# Side-chain changes in a minibinder against a PadR family regulator

The target is a PadR family transcriptional regulator from Actinomycetes, and the sequence used may represent one domain of the protein.

Target sequence: MTLPASPYVVLGLIAKKPGSGYDTAAFADRSVRYFWPISRTQVYSELPRLEELGWITGTLVPQDRYPDKRVYQPTPTGLRALRDWLDVPAPRQRIQDVVLRTFFGAYMSSQRLAEQLAEYRQQAEKLRAELLAIVEHLDAKGLDHSRVLTQATARYGVLQAEATIAWTTETQALLEPPQGQAG

Starting minibinder, 68 residues: SDAEAERFFNKLRGKTPDEFLAEFEKAYKAGESGELKDFLGDDPAERKRLYEELKNNPDLRRAVVRAL

The target site combines a helical surface, including G21, Y22, R40, T41, Y44, P48 and E51, with a loop and strand bearing Q63, Y66, P67, K69, R70 and Y72. The binder's first helix and the following loop meet target Y22 and the region from Q63 to K69. Its third and fourth helices lie around target R40 and T41, and its fifth reaches across target Y44 and P48 to the strand.

All structures and effects on binding described here come from computation, with no experimental measurement. Each variant is made from and compared with the reference, the best design up to that point. Residues belong to the binder unless identified as the target's.

## 1. E46F

E46, in helix 4, has no stable contact with the target and is changed to phenylalanine. Predicted binding is reduced. The variant has no reliably modelled position on the target, so contacts do not explain the loss.

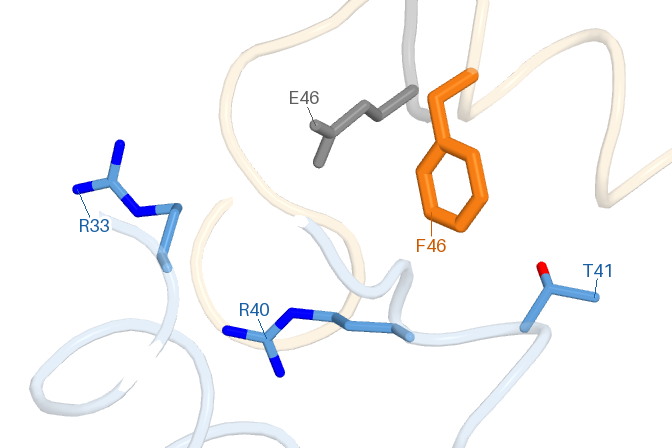
E46F near target R33, R40 and T41, with the old side chain in gray, the new one in orange and target residues in blue. Each close-up shows one of several predicted models, with close polar atoms joined by dashes; the discussion ignores those that don't recur across predictions.

## 2. E46W

The same glutamate is changed to tryptophan. The calculation disfavors this variant, and the starting design remains the reference. The binding geometry is uncertain, but the two results suggest that an acid suits this position better than an aromatic ring, perhaps because target R33 is nearby.

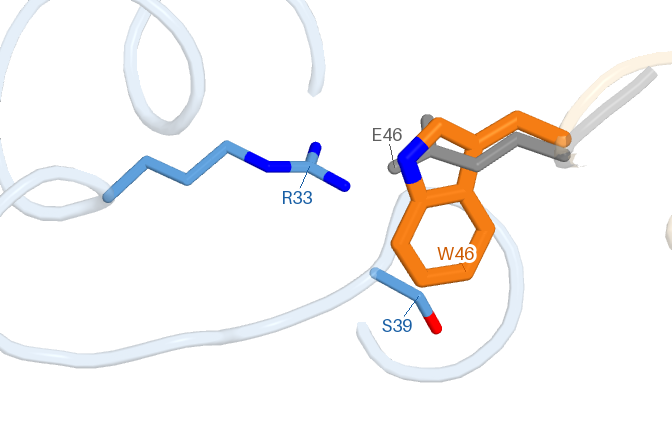
E46W with target R33 and S39.

## 3. L50M

L50, in helix 4, rests against target T41 and is changed to methionine. Predicted binding is improved, and the variant becomes the reference. M50 keeps the contact with target T41 and also reaches target Y44, which now touches A67 as well. The longer, unbranched side chain probably spans this surface more easily than leucine.

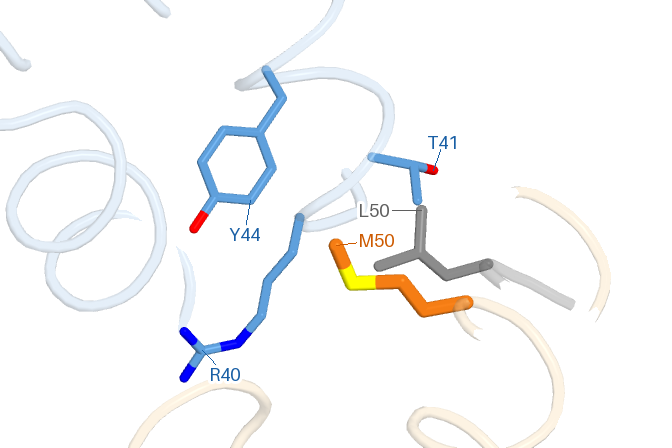
L50M with target R40, T41 and Y44.

## 4. R13Y and E53D

R13Y replaces a loop arginine that lies against target P67 and K69, while E53D shortens a helix 4 glutamate that touches and hydrogen-bonds to target T41. Predicted affinity is much lower. No dependable arrangement of the complex emerges. Tyrosine may fit the target loop poorly, or aspartate may fall short of the threonine, but the effects cannot be separated.

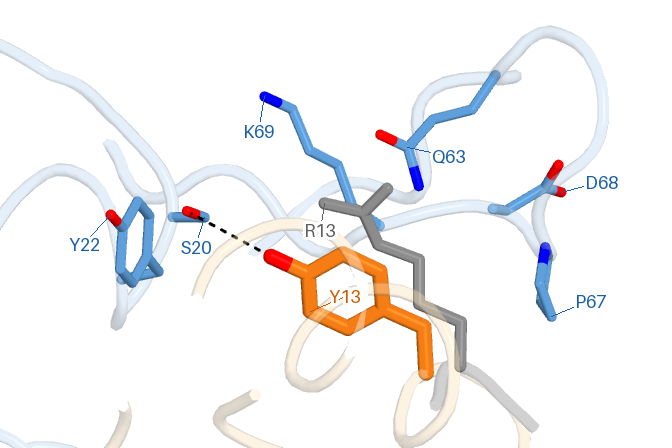
R13Y with target residues including Q63, P67, D68 and K69.

## 5. L40K and E46Y

L40K adds a positive charge in helix 3, where leucine only grazes target R40, and E46Y replaces the glutamate that lacks a steady partner. The pair is strongly disfavored by the calculation. The binder's placement is unresolved. Both changes make it more positive near target R33 and R40, so repulsion is a plausible cause.

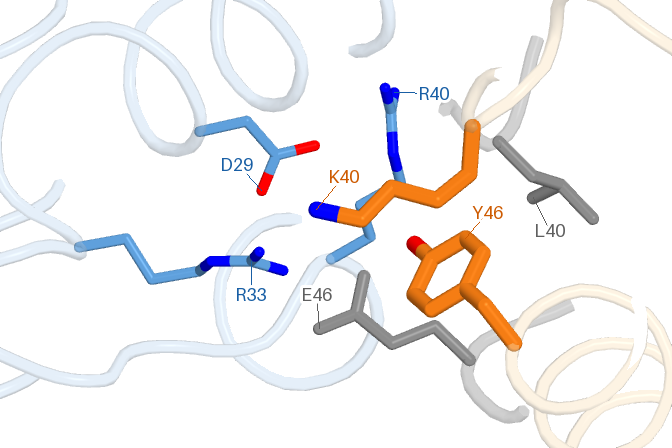
L40K and E46Y with target D29, R33 and R40.

## 6. E6A and E53K

E6A removes a helix 1 glutamate that forms a salt bridge with target K69, and E53K reverses the charge of the residue hydrogen-bonded to target T41. The variant is predicted to bind more weakly. Its contacts cannot be assigned with confidence, and the loss of either polar interaction could contribute.

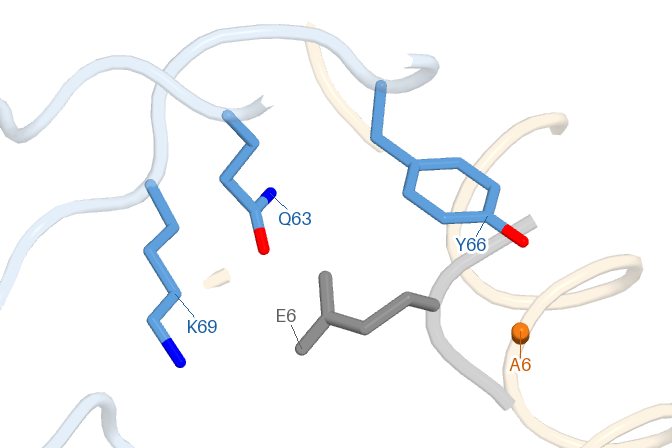
E6A with target Q63, Y66 and K69.

## 7. E46K and E53R

Both changes reverse a charge in helix 4, where E46 has no persistent contact and E53 hydrogen-bonds to target T41. Predicted binding is reduced. The model of the complex is unreliable, although the result fits the idea that an arginine-bearing target surface tolerates added positive charge poorly.

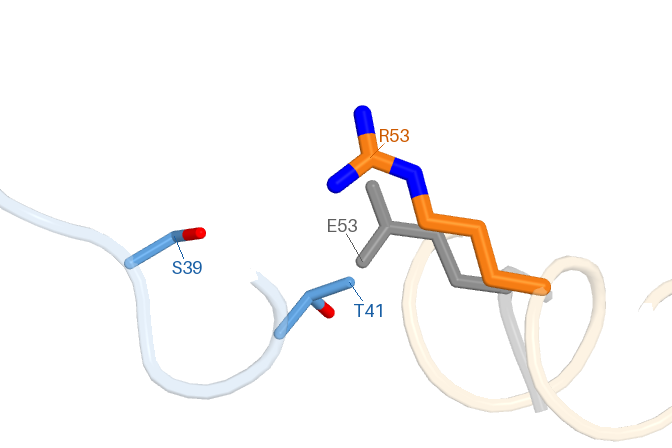
E53R with target S39 and T41.

## 8. L60H

L60, in helix 5, sits against target T41 and is changed to histidine. Predicted affinity is lower. The calculation settles on no clear binding mode. A polar ring is probably a poor substitute for leucine, which can make nonpolar contact with the methyl group of threonine.

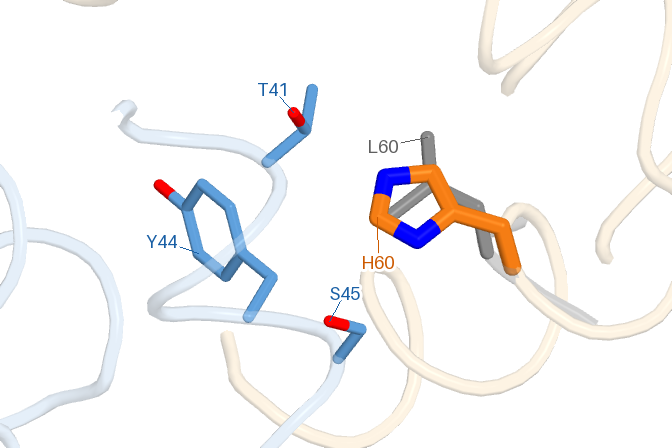
L60H laid onto the reference pose, with target T41, Y44 and S45.

## 9. A5V and L68F

A5V enlarges a helix 1 residue in marginal contact with target Y22. L68F alters the last residue, whose backbone hydrogen-bonds to that of target R70. The calculation disfavors the combination and gives no trustworthy geometry. Added bulk at either position may disturb the fit.

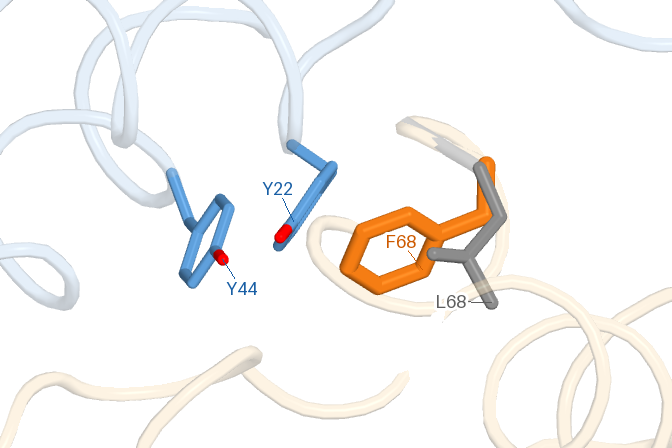
L68F with target Y22 and Y44.

## 10. R66D

R66, in helix 5, is changed to aspartate. The arginine forms a salt bridge with target E51 and, despite their like charges, lies against target R70, to which it makes a backbone hydrogen bond. Weaker binding is predicted for the variant. The new contacts are uncertain, but aspartate would be expected to replace attraction to target E51 with repulsion.

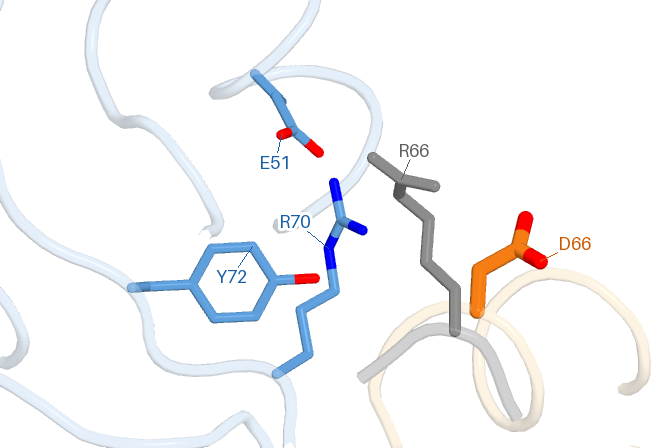
R66D with target E51, R70 and Y72.

## 11. F9M

F9, in helix 1, packs against target Y22 and is changed to methionine. Predicted binding is greatly improved, and the reference now carries F9M with L50M. M9 still contacts target Y22, which also gains a hydrogen bond from D2 and packing from F39. A flexible side chain in place of a rigid ring may let the surrounding binder residues settle more closely around the tyrosine.

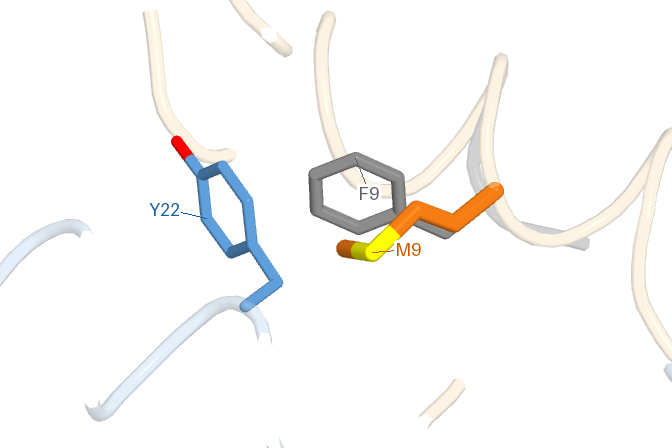
F9M with target Y22.

## 12. R66F and L68R

R66F replaces the arginine paired with target E51, and L68R adds a positive charge where the binder's backbone bonds to that of target R70. The variant is predicted to bind much more weakly. It cannot be placed reliably on the target. Loss of the salt bridge and repulsion from target R70 are both possible causes.

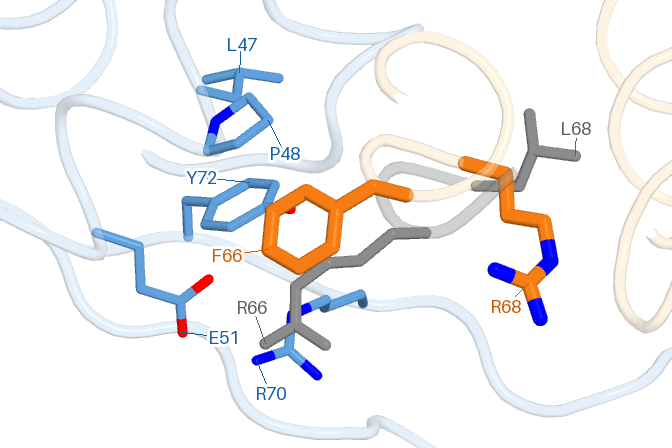
R66F and L68R with target L47, P48, E51, R70 and Y72.

## 13. A67I

A67, in helix 5, touches target Y44 and Y72 and shares a main-chain hydrogen bond with target G21. It is changed to isoleucine, and predicted affinity is lower. I67 keeps both tyrosine contacts and adds target L47 and P48. Elsewhere, F39 shifts from target Y22 to Y44, M50 loses target Y44, and E46 loses a salt bridge that it makes with target R33 in the current reference. The larger side chain appears to gain local packing at the expense of the wider fit.

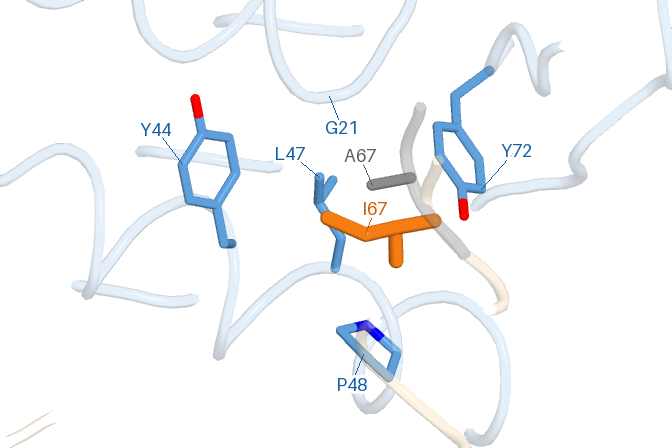
A67I with target G21, Y44, L47, P48 and Y72.

## 14. A67I and L68K

A67I is combined with L68K, altering the residues whose backbones bond to target G21 and R70, respectively. Predicted binding is greatly reduced, with no well-defined complex. Because A67I alone costs less, lysine probably adds a penalty in this setting, perhaps through repulsion from target K69 and R70.

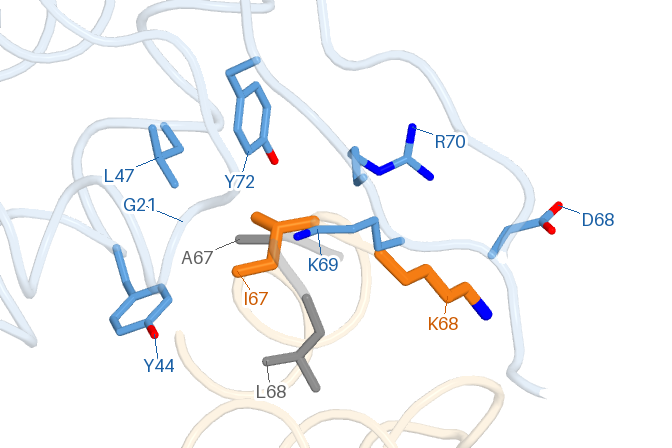
A67I and L68K laid onto the reference pose, with target residues including G21, Y44, K69, R70 and Y72.

## 15. D38A and R49E

D38A removes a helix 3 acid that only brushes target Y22 in the reference. R49E reverses the charge of a helix 4 residue with no lasting target contact. The variant is favored by the calculation, and both changes enter the reference.

A38 lightly touches target Y22 and R40, while E49 has no steady partner. D2 gains packing against target Y22 and R66 against target E51, whereas F39 loses its packing against target Y22. These shifts do not clearly explain the gain, and neither change can be credited alone.

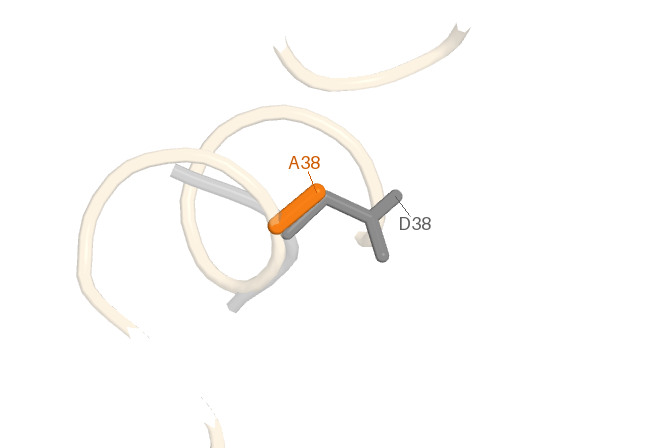
D38A, with no target residue close enough to be drawn.

## 16. R13K

R13 lies along target P67 and K69, close to the latter's positive charge, and is changed to lysine. Predicted affinity is lower. K13 still touches target P67 and hydrogen-bonds to its backbone, but no longer packs against target K69. Although N10 and F39 gain contacts, E6 loses its salt bridge with target K69. Positive charge alone seems insufficient to replace arginine's reach and shape.

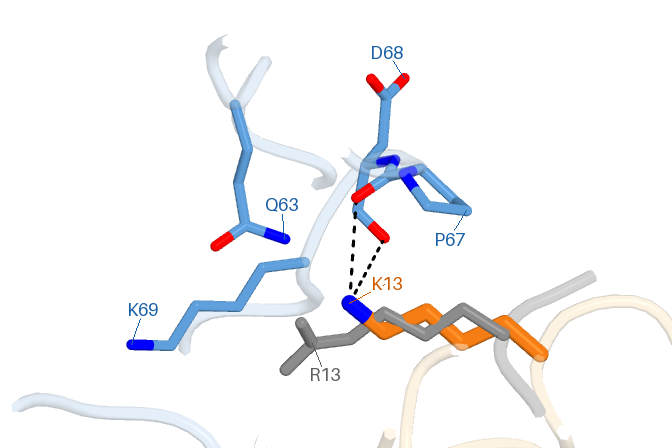
R13K with target Q63, P67, D68 and K69.

## 17. E6V

E6 pairs with target K69 while sitting near the like charge of target D23, and is changed to valine. The calculation disfavors the change. V6 makes no stable contact, and D2 loses its hydrogen bond and packing with target Y22, although F39 regains contacts with target Y22 and R40. The salt bridge is probably worth more than relief from the nearby acid.

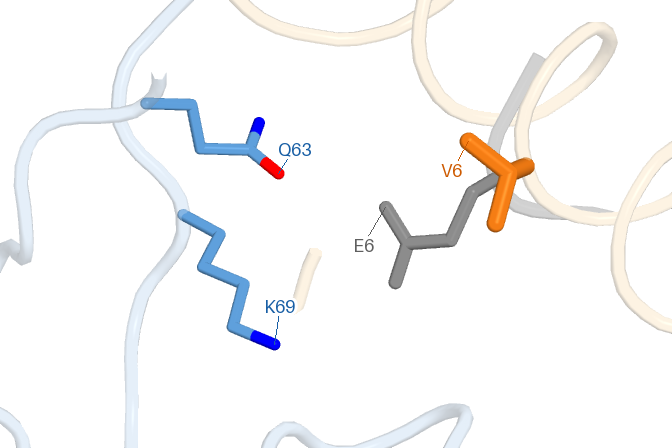
E6V with target Q63 and K69.

## 18. R13Q

R13, resting on target P67 and K69, is changed to glutamine. Much weaker binding is predicted. Q13 retains only the contact with target P67, and D2 loses its hold on target Y22, while N10 and F39 gain interactions. Removing the like-charge pairing with target K69 apparently does not compensate for the packing that arginine provides.

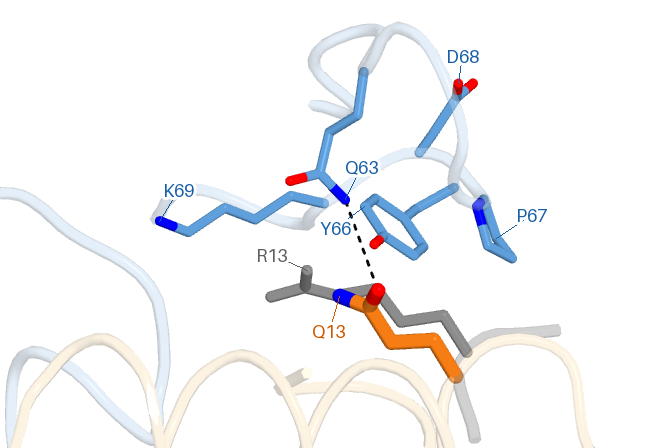
R13Q with target Q63, Y66, P67, D68 and K69.

## Final design and interface preferences

The best design is variant 15, which carries F9M, D38A, R49E and L50M. It is predicted to bind much more tightly than the starting design, and its interface is modelled with confidence.

Final sequence: SDAEAERFMNKLRGKTPDEFLAEFEKAYKAGESGELKAFLGDDPAERKEMYEELKNNPDLRRAVVRAL

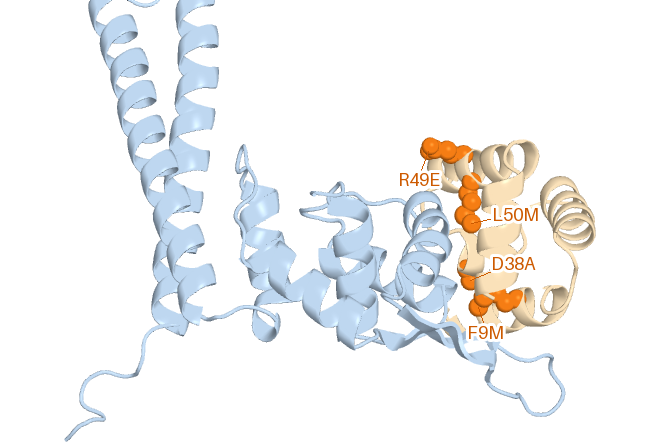
The final complex, with the target in pale blue, the binder in pale orange and side chains that differ from the start as orange spheres.

The predictions favor flexible, nonpolar side chains against the target's helical tyrosines, with M9 on target Y22 and M50 on target Y44. D2 and A5 also surround target Y22, while A63 and V64 cover target P48 and Y44, respectively, although none of these four is varied alone. Leucine is preferred to histidine at position 60, against target T41. Alanine is preferred to isoleucine at position 67, where the backbone approaches target G21.

Around this packing, the favored design pairs D2, E6 and E46 with target R30, K69 and R33, respectively, and R66 with target E51. N10 hydrogen-bonds to target Q63, and arginine at position 13 suits the target loop better than lysine or glutamine. A38 and E49 are supported only as a pair.

The predictions argue against aromatic residues at position 46, added bulk at position 67, and loss of the salt bridges at positions 6 and 66. They also disfavor new positive charges at positions 40, 46, 53 and 68, although that evidence comes entirely from combined changes.